# Fitting a helical minibinder to a DUF6894 protein

How does a small helical protein grip a surface where greasy side chains lie among acidic ones? Covering the greasy groups releases water, but covering a carboxylate is costly unless it gains a polar partner. This site, on a DUF6894 domain-containing protein from Methylobacteriaceae, poses that problem across a helix, strands and loops.

The target's sequence: MPRYFFDVEDGVRTVDEVGTELEGPQAAALEAIKTMLEIGRFEAVIKNERRLNVLVRNEQGSPIYRTEMLIGAIWFIDEGHGAGSNL

The starting binder, 70 residues long: ELLSLLKKQLNDSSSELYRAARFFIRRYKSSDDKGERAAKSARVQYLIYAMSRSPEEFEELLKAFRKEIQ

Modelled complex:
Amino acid sequence: MPRYFFDVEDGVRTVDEVGTELEGPQAAALEAIKTMLEIGRFEAVIKNERRLNVLVRNEQGSPIYRTEMLIGAIWFIDEGHGAGSNL
Amino acid sequence: ELLSLLKKQLNDSSSELYRAARFFIRRYKSSDDKGERAAKSARVQYLIYAMSRSPEEFEELLKAFRKEIQ
């Protein structure tokens, strides 16, 4: 089966040197979305805006698919901001 | 290392948990902030639990994680 590589970017690039064997490019696109959402579920609403994307590369190193999410969260009350942190 | 052990356990074709763990382990190691490190550690431990198929596997993976971050 073809091997695909999933690089994760959120201001810092996390390169995938291992890859995953999948049946084809549609399977790889689904895996990219699943990976993005799994990471994103932990990062949502904890901080200000989050931008996260996953780039899929094939065995030749060529990009074939990219998925991106933007997470924005707004507090309408002051008690929500960092729980009294002076950050 | 923990990532090598996790990779051996994968069915491969739907391994978003492994990629999430890889992401958070790298961010744990690159952070100097205590709060960020604690948050990333909790996420890695959750992902180790989610990927484990037995209490024995969970303990092995958790031990490997603790050893890697000491």

All structures and binding outcomes here are computed predictions, not measurements. Each step mutates the working design, meaning the best binder so far, and is compared with it. Residues belong to the binder unless marked as the target's.

## Helices 2 and 3 around target F42

Is the variant with F24Y, R27G, R43Q and Y46F a poorer binder than the starting design? Yes, it is predicted to be poorer. On helix 2, F24 originally lies against target I39, F42 and E43, while R27 forms a salt bridge with target D10. On helix 3, R43 and Y46 both meet target F42. The variant cannot be placed reliably, so its contacts are unknown, and the starting design stays.

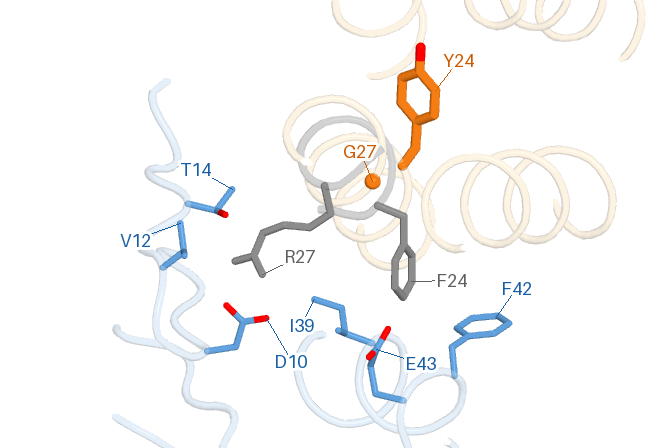
F24Y and R27G laid onto the earlier pose, with old side chains gray, new ones orange, and target D10, V12, T14, I39, F42 and E43 blue. These views use one predicted model apiece and draw its polar contacts as dashes; the text goes by what most predictions agree on, which may be fewer bonds.

Weaker or stronger: the binder with R27K and Y46H? Weaker, the prediction says, with no dependable pose. Lysine keeps the charge that R27 offers target D10 but has less reach, and histidine offers target F42 a smaller ring. Either could be responsible.

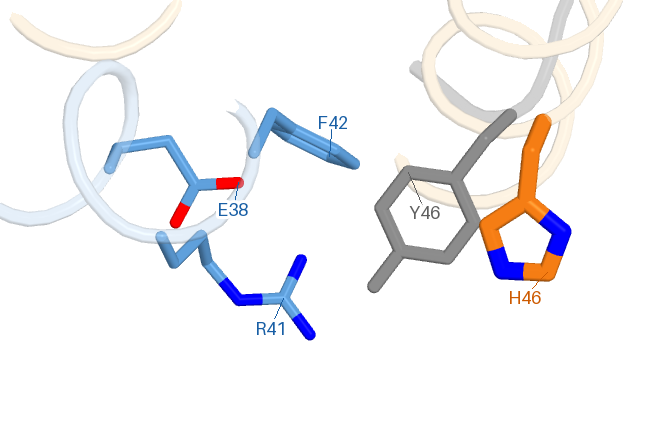
Y46H laid onto the earlier pose beside target E38, R41 and F42.

Which word fits binding with Y46F alone, stronger or weaker? Weaker, as modelled. The ring that rests on target F42 survives and only its hydroxyl goes, yet the binder's placement becomes uncertain. The hydroxyl seems to matter, although the starting contacts do not show why.

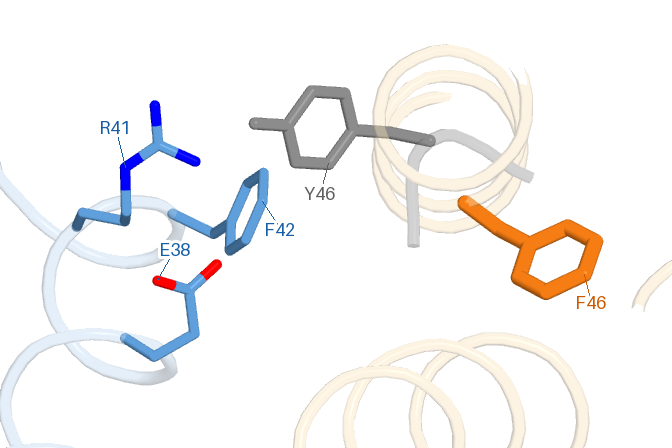
Y46F laid onto the earlier pose beside target E38, R41 and F42.

## Helix 2 between the target's loop and helix

Does the binder do worse after L17A and F23H? No, it is predicted to bind far better. F23 sits against target V8, D10 and I39. H23 keeps those neighbours, adds target V12 and T14, and hydrogen-bonds to target D10 and T14. Meanwhile, A17 only grazes target E38, which leucine leaned on. Histidine plausibly suits this partly polar hollow because its ring both fills space and satisfies polar groups, though the mutations are not tested separately. Both enter the working design.

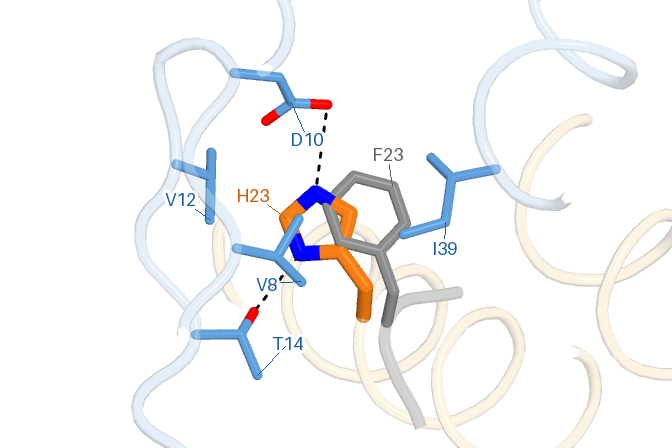
F23H among target V8, D10, V12, T14 and I39.

Do A20D, F24V, R26K and Y46H make a poorer binder than this new working design? Yes, a far poorer one by prediction, with no trustworthy pose. In the working design, F24 covers target I39 and F42, R26 hydrogen-bonds to the backbone of target R13, and Y46 now hydrogen-bonds to target R41. Shorter side chains may forfeit these contacts, while D20 would put an acid near target E38.

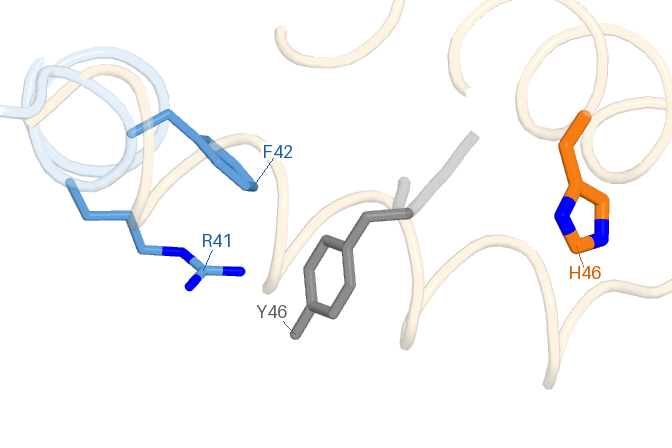
Y46H laid onto the earlier pose beside target R41 and F42.

Weaker or stronger: the binder with Y18Q? Much weaker in the prediction, and its position is unresolved. Y18, on helix 2, only brushes target V18, so the contacts do not explain a loss this large.

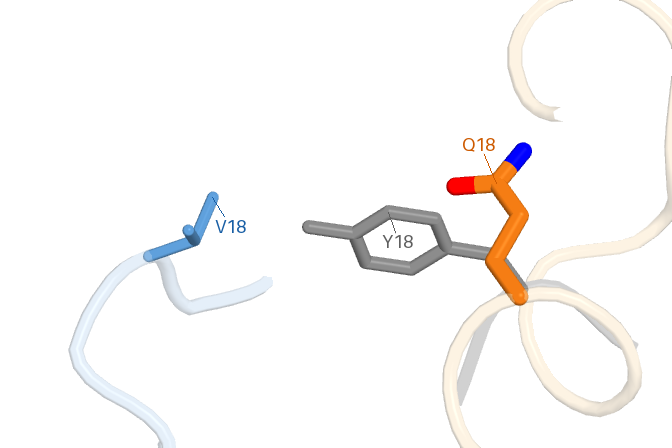
Y18Q near target V18.

Is stronger or weaker the word for the variant with A17D, R19K, R26K and R27Y? Weaker, by a wide computed margin. R19 normally lies on target F6, hydrogen-bonds to target T20 and T35, and pairs with target E31. R27 forms salt bridges with target D10 and E43. No reliable pose emerges, but exchanging these arginines and R26 while adding an acid near target E38 plausibly spoils the polar fit.

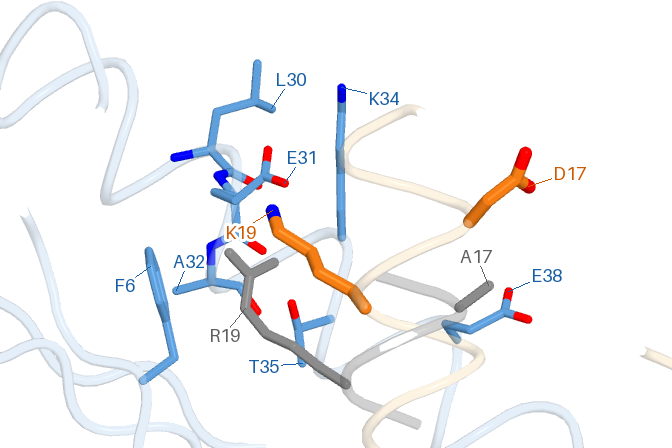
R19K and A17D laid onto the earlier pose near target F6, L30, E31, A32, K34, T35 and E38.

After R22Q and R26E, is binding worse than the working design's? Yes, it is expected to be far worse. Both new side chains touch target T14, but position 22 loses its salt bridge to target D16, and position 26 loses target V12 and the backbone bond to target R13. The binder shifts, and R27's bridge to target E43 breaks. Removing so much positive charge beside an acidic loop is a likely cause.

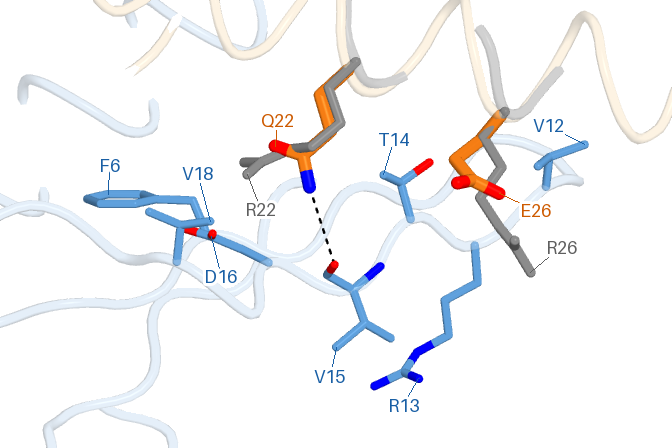
R22Q and R26E near target V12, R13, T14, V15 and D16.

## The flanks at target E31 and E43

Is the S15R variant a poorer binder than the working design? No, it is a better one, as predicted. Serine, near the start of helix 2, hardly reaches target T20 and E31. Arginine rests on the former and makes a salt bridge with the latter, and E16 no longer sits close to the like charge of target E31. Added reach and a better charge balance may both help. S15R is carried forward.

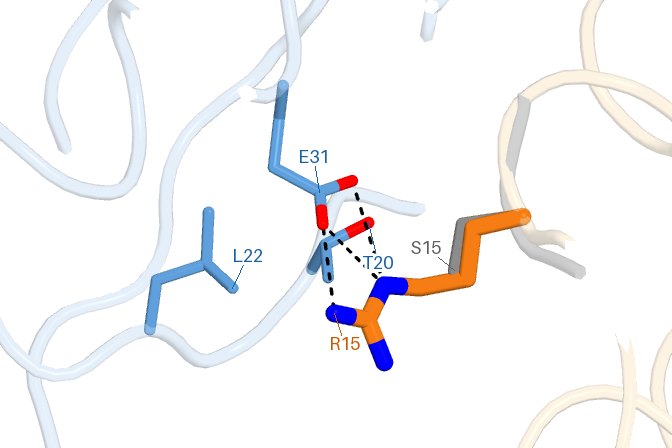
S15R beside target T20, L22 and E31.

Weaker or stronger: the binder with R22H, R27A, R43I and R53K? Far weaker in the model, which cannot place it with confidence. The mutations remove R22's salt bridge to target D16, R27's to target D10 and E43, and R43's to target E43. R53, in a loop, has no lasting target contact, so the other arginines are likelier to account for the loss.

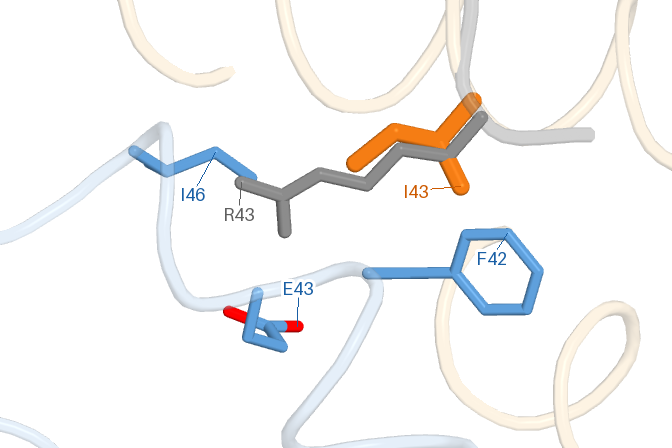
R43I beside target F42, E43 and I46.

Which describes binding with R43I alone, stronger or weaker? Weaker, and the predicted drop is large. R43 lies against target F42, hydrogen-bonds to its backbone and pairs with target E43. Isoleucine makes no persistent contact, and elsewhere R22 lets go of target D16. Despite the aromatic neighbour, this position appears to need a long side chain with a polar, positive tip.

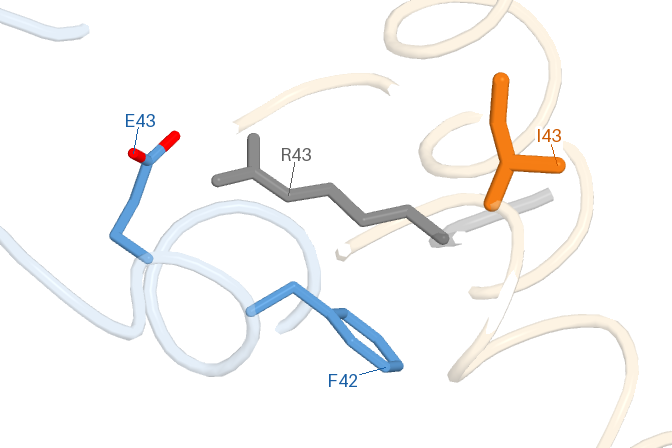
R43I beside target F42 and E43.

Does the binder fare worse with E16F and F24M? Yes, its modelled binding is far worse. F16 keeps glutamate's contacts with target K34 and E38 and adds target E31 and T35. M24, however, loses target F42 and only skims target I39 and E43, while H23 also parts from target I39. The wider contact at position 16 may not make up for the missing ring at 24, though neither mutation is isolated.

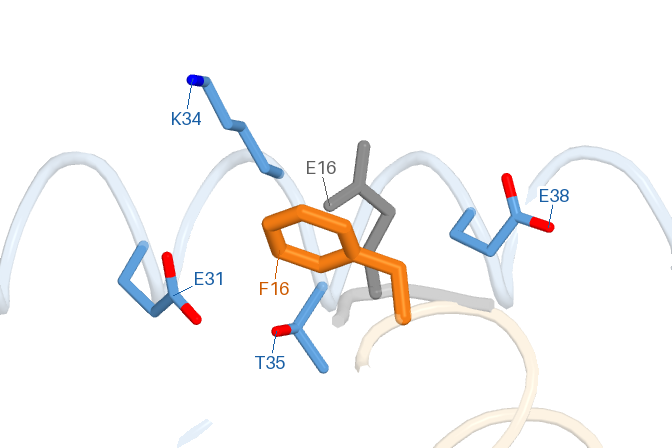
E16F beside target E31, K34, T35 and E38.

Is the variant with R15Y and E16K a poorer binder? Yes, it is computed to be much poorer. Y15 still touches target T20 but cannot make arginine's salt bridge to target E31. K16 keeps the same neighbours, target K34 and E38, with its own charge reversed. The lost pairing or the meeting of lysines could contribute.

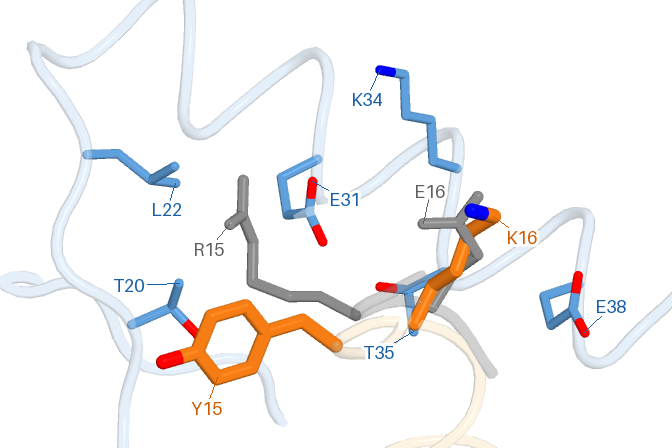
E16K and R15Y near target T20, L22, E31, K34, T35 and E38.

## Along the target's helix

Weaker or stronger: the binder with R19A? Far weaker, by prediction. Alanine still touches target T35, but gives up the contact with target F6, the hydrogen bonds to target T20 and T35, and the salt bridge to target E31. The binder moves, and R15 loses its own bridge. This single mutation suggests that R19 is an anchor, tying together the target's strand, loop and helix.

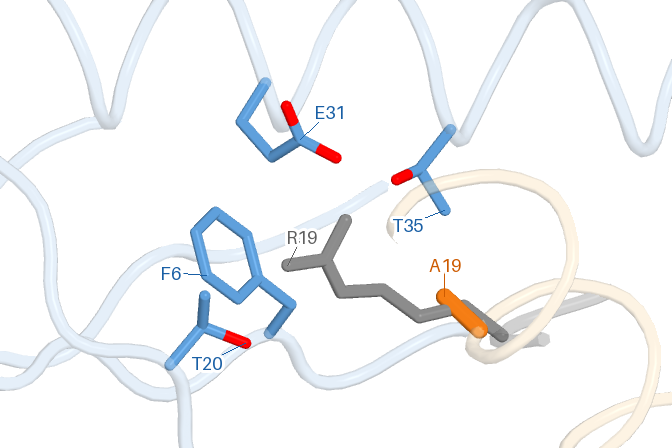
R19A among target F6, T20, E31 and T35.

Pick the word for binding with R15D, R22L, R27Q and R43K: stronger or weaker? Much weaker is the prediction, and no convincing pose is found. Each of these arginines pairs with a target acid. D15 would face target E31 with a like charge, L22 and Q27 are neutral, and K43 may not reproduce arginine's hold on target F42 and E43.

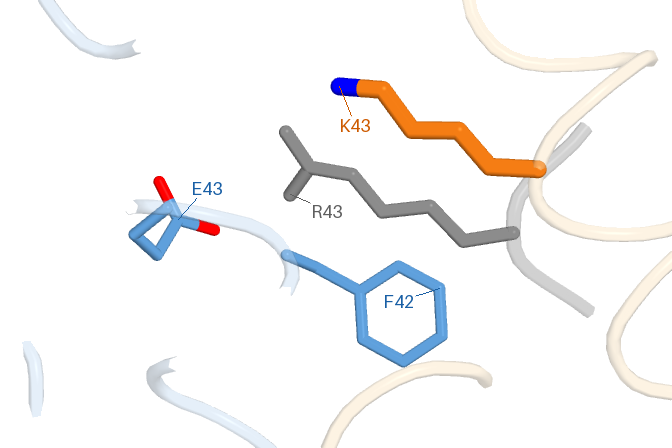
R43K laid onto the earlier pose beside target F42 and E43.

Is the binder worse than the working design after E16A and Y46F? Yes, it is expected to bind far worse, and its pose is uncertain. Alanine trims the side chain that meets target K34 and E38, while phenylalanine removes the hydroxyl from the ring on target F42. The earlier loss with Y46F alone makes it a suspect, but E16A may contribute.

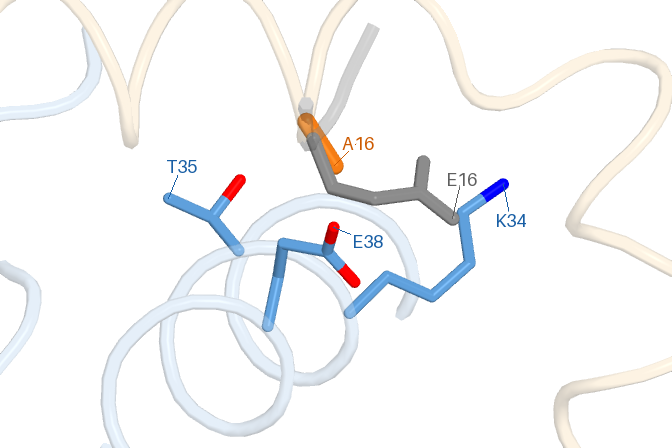
E16A laid onto the earlier pose beside target K34, T35 and E38.

Do E16I, R19E, F24A and L47I give a poorer binder? Yes, a far poorer one in the calculation, with no settled placement. E19 would confront target E31 where arginine paired with it, and A24 removes the ring covering target I39 and F42. Both are plausible causes, though the isoleucines also alter positions that touch target K34, E38 and F42.

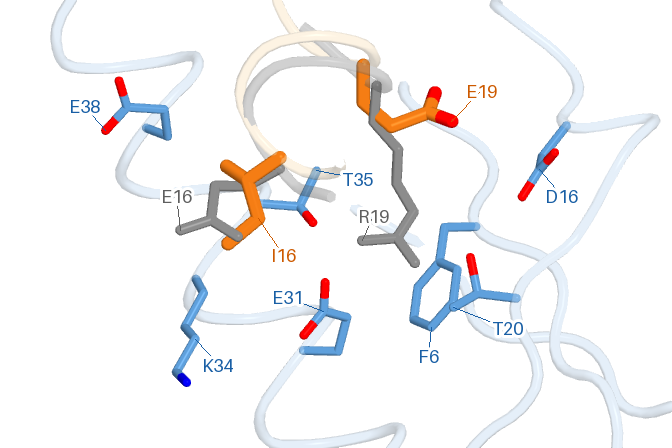
R19E and E16I near target F6, D16, T20, E31, K34, T35 and E38.

## The rim and the target's loops

Weaker or stronger: the binder with K7R, E16P, R22H and A39R? Stronger, according to the prediction. On helix 3, R39 reaches N86 and L87 at the target's tail, where alanine had no regular partner. R7, on helix 1, keeps lysine's contact with target V18. P16 stays against target K34 and E38, and proline is often tolerated near the start of a helix.

H22 retains target T14 but loses the salt bridge to target D16, and R15's bridge to target E31 also goes, so neither pairing seems indispensable. The new tail contact may explain the gain, but no mutation can be credited alone. All four join the working design.

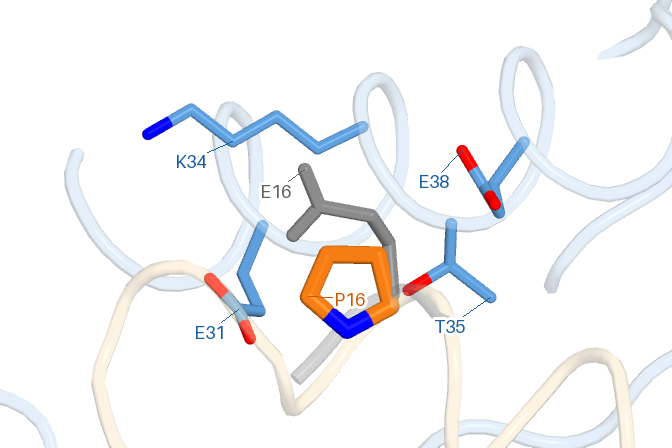
E16P beside target E31, K34, T35 and E38.

Which word suits binding with R26N, stronger or weaker? Weaker, with a large predicted loss. R26 lies against target T14, and the shorter asparagine hydrogen-bonds to it instead. The binder shifts: I48 and Y49 come onto target F42, but R43 loses its hold on that residue and R27 fits less closely against target D10. The new hydrogen bond apparently does not repay the rearrangement, so R26 stays.

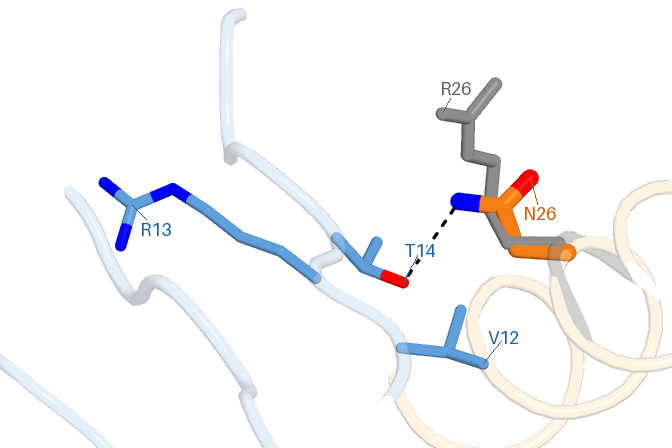
R26N beside target V12, R13 and T14.

## The whole interface

The best design overall carries K7R, S15R, E16P, L17A, R22H, F23H and A39R. It is predicted to bind far better than the starting design, and its interface is modelled with confidence.

Its sequence: ELLSLLRKQLNDSSRPAYRAAHHFIRRYKSSDDKGERARKSARVQYLIYAMSRSPEEFEELLKAFRKEIQ

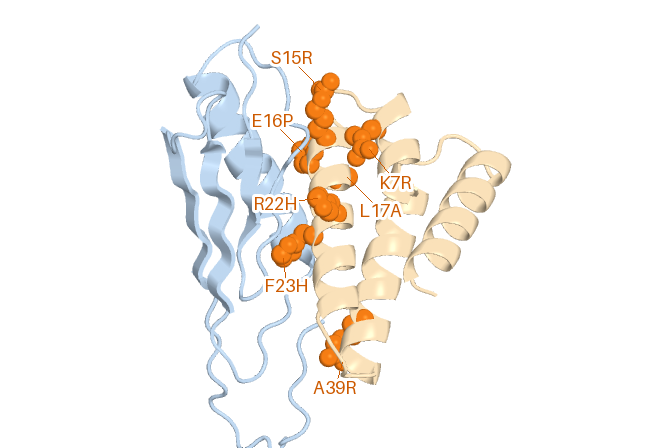
The final complex, with the target pale blue, the binder pale orange, and side chains that differ from the start as orange spheres.

The predictions favor a helix 2 that combines packing with polar partners. They favor arginine at 19, spanning target F6, T20, E31 and T35, and the long arginine at 26 against target T14. Single mutations support both. Evidence from combined mutations points to histidine at 23 for hydrogen bonds to target D10 and T14, phenylalanine at 24 over target I39 and F42, and arginine at 27 between target D10 and E43.

On helix 3, the predictions favor surrounding target F42 with R43, Y46 and L47, keeping the arginine's salt bridge to target E43 and the tyrosine's hydrogen bond to target R41. At the rim, they prefer arginine to serine at 15, and accept proline at 16, histidine at 22 and arginine at 39 together.

They argue against acids facing the target's carboxylates, against shortening the arginines at 19, 26 and 43, and against assuming that a small change such as Y46F, or one at a lightly touching residue such as Y18, is harmless.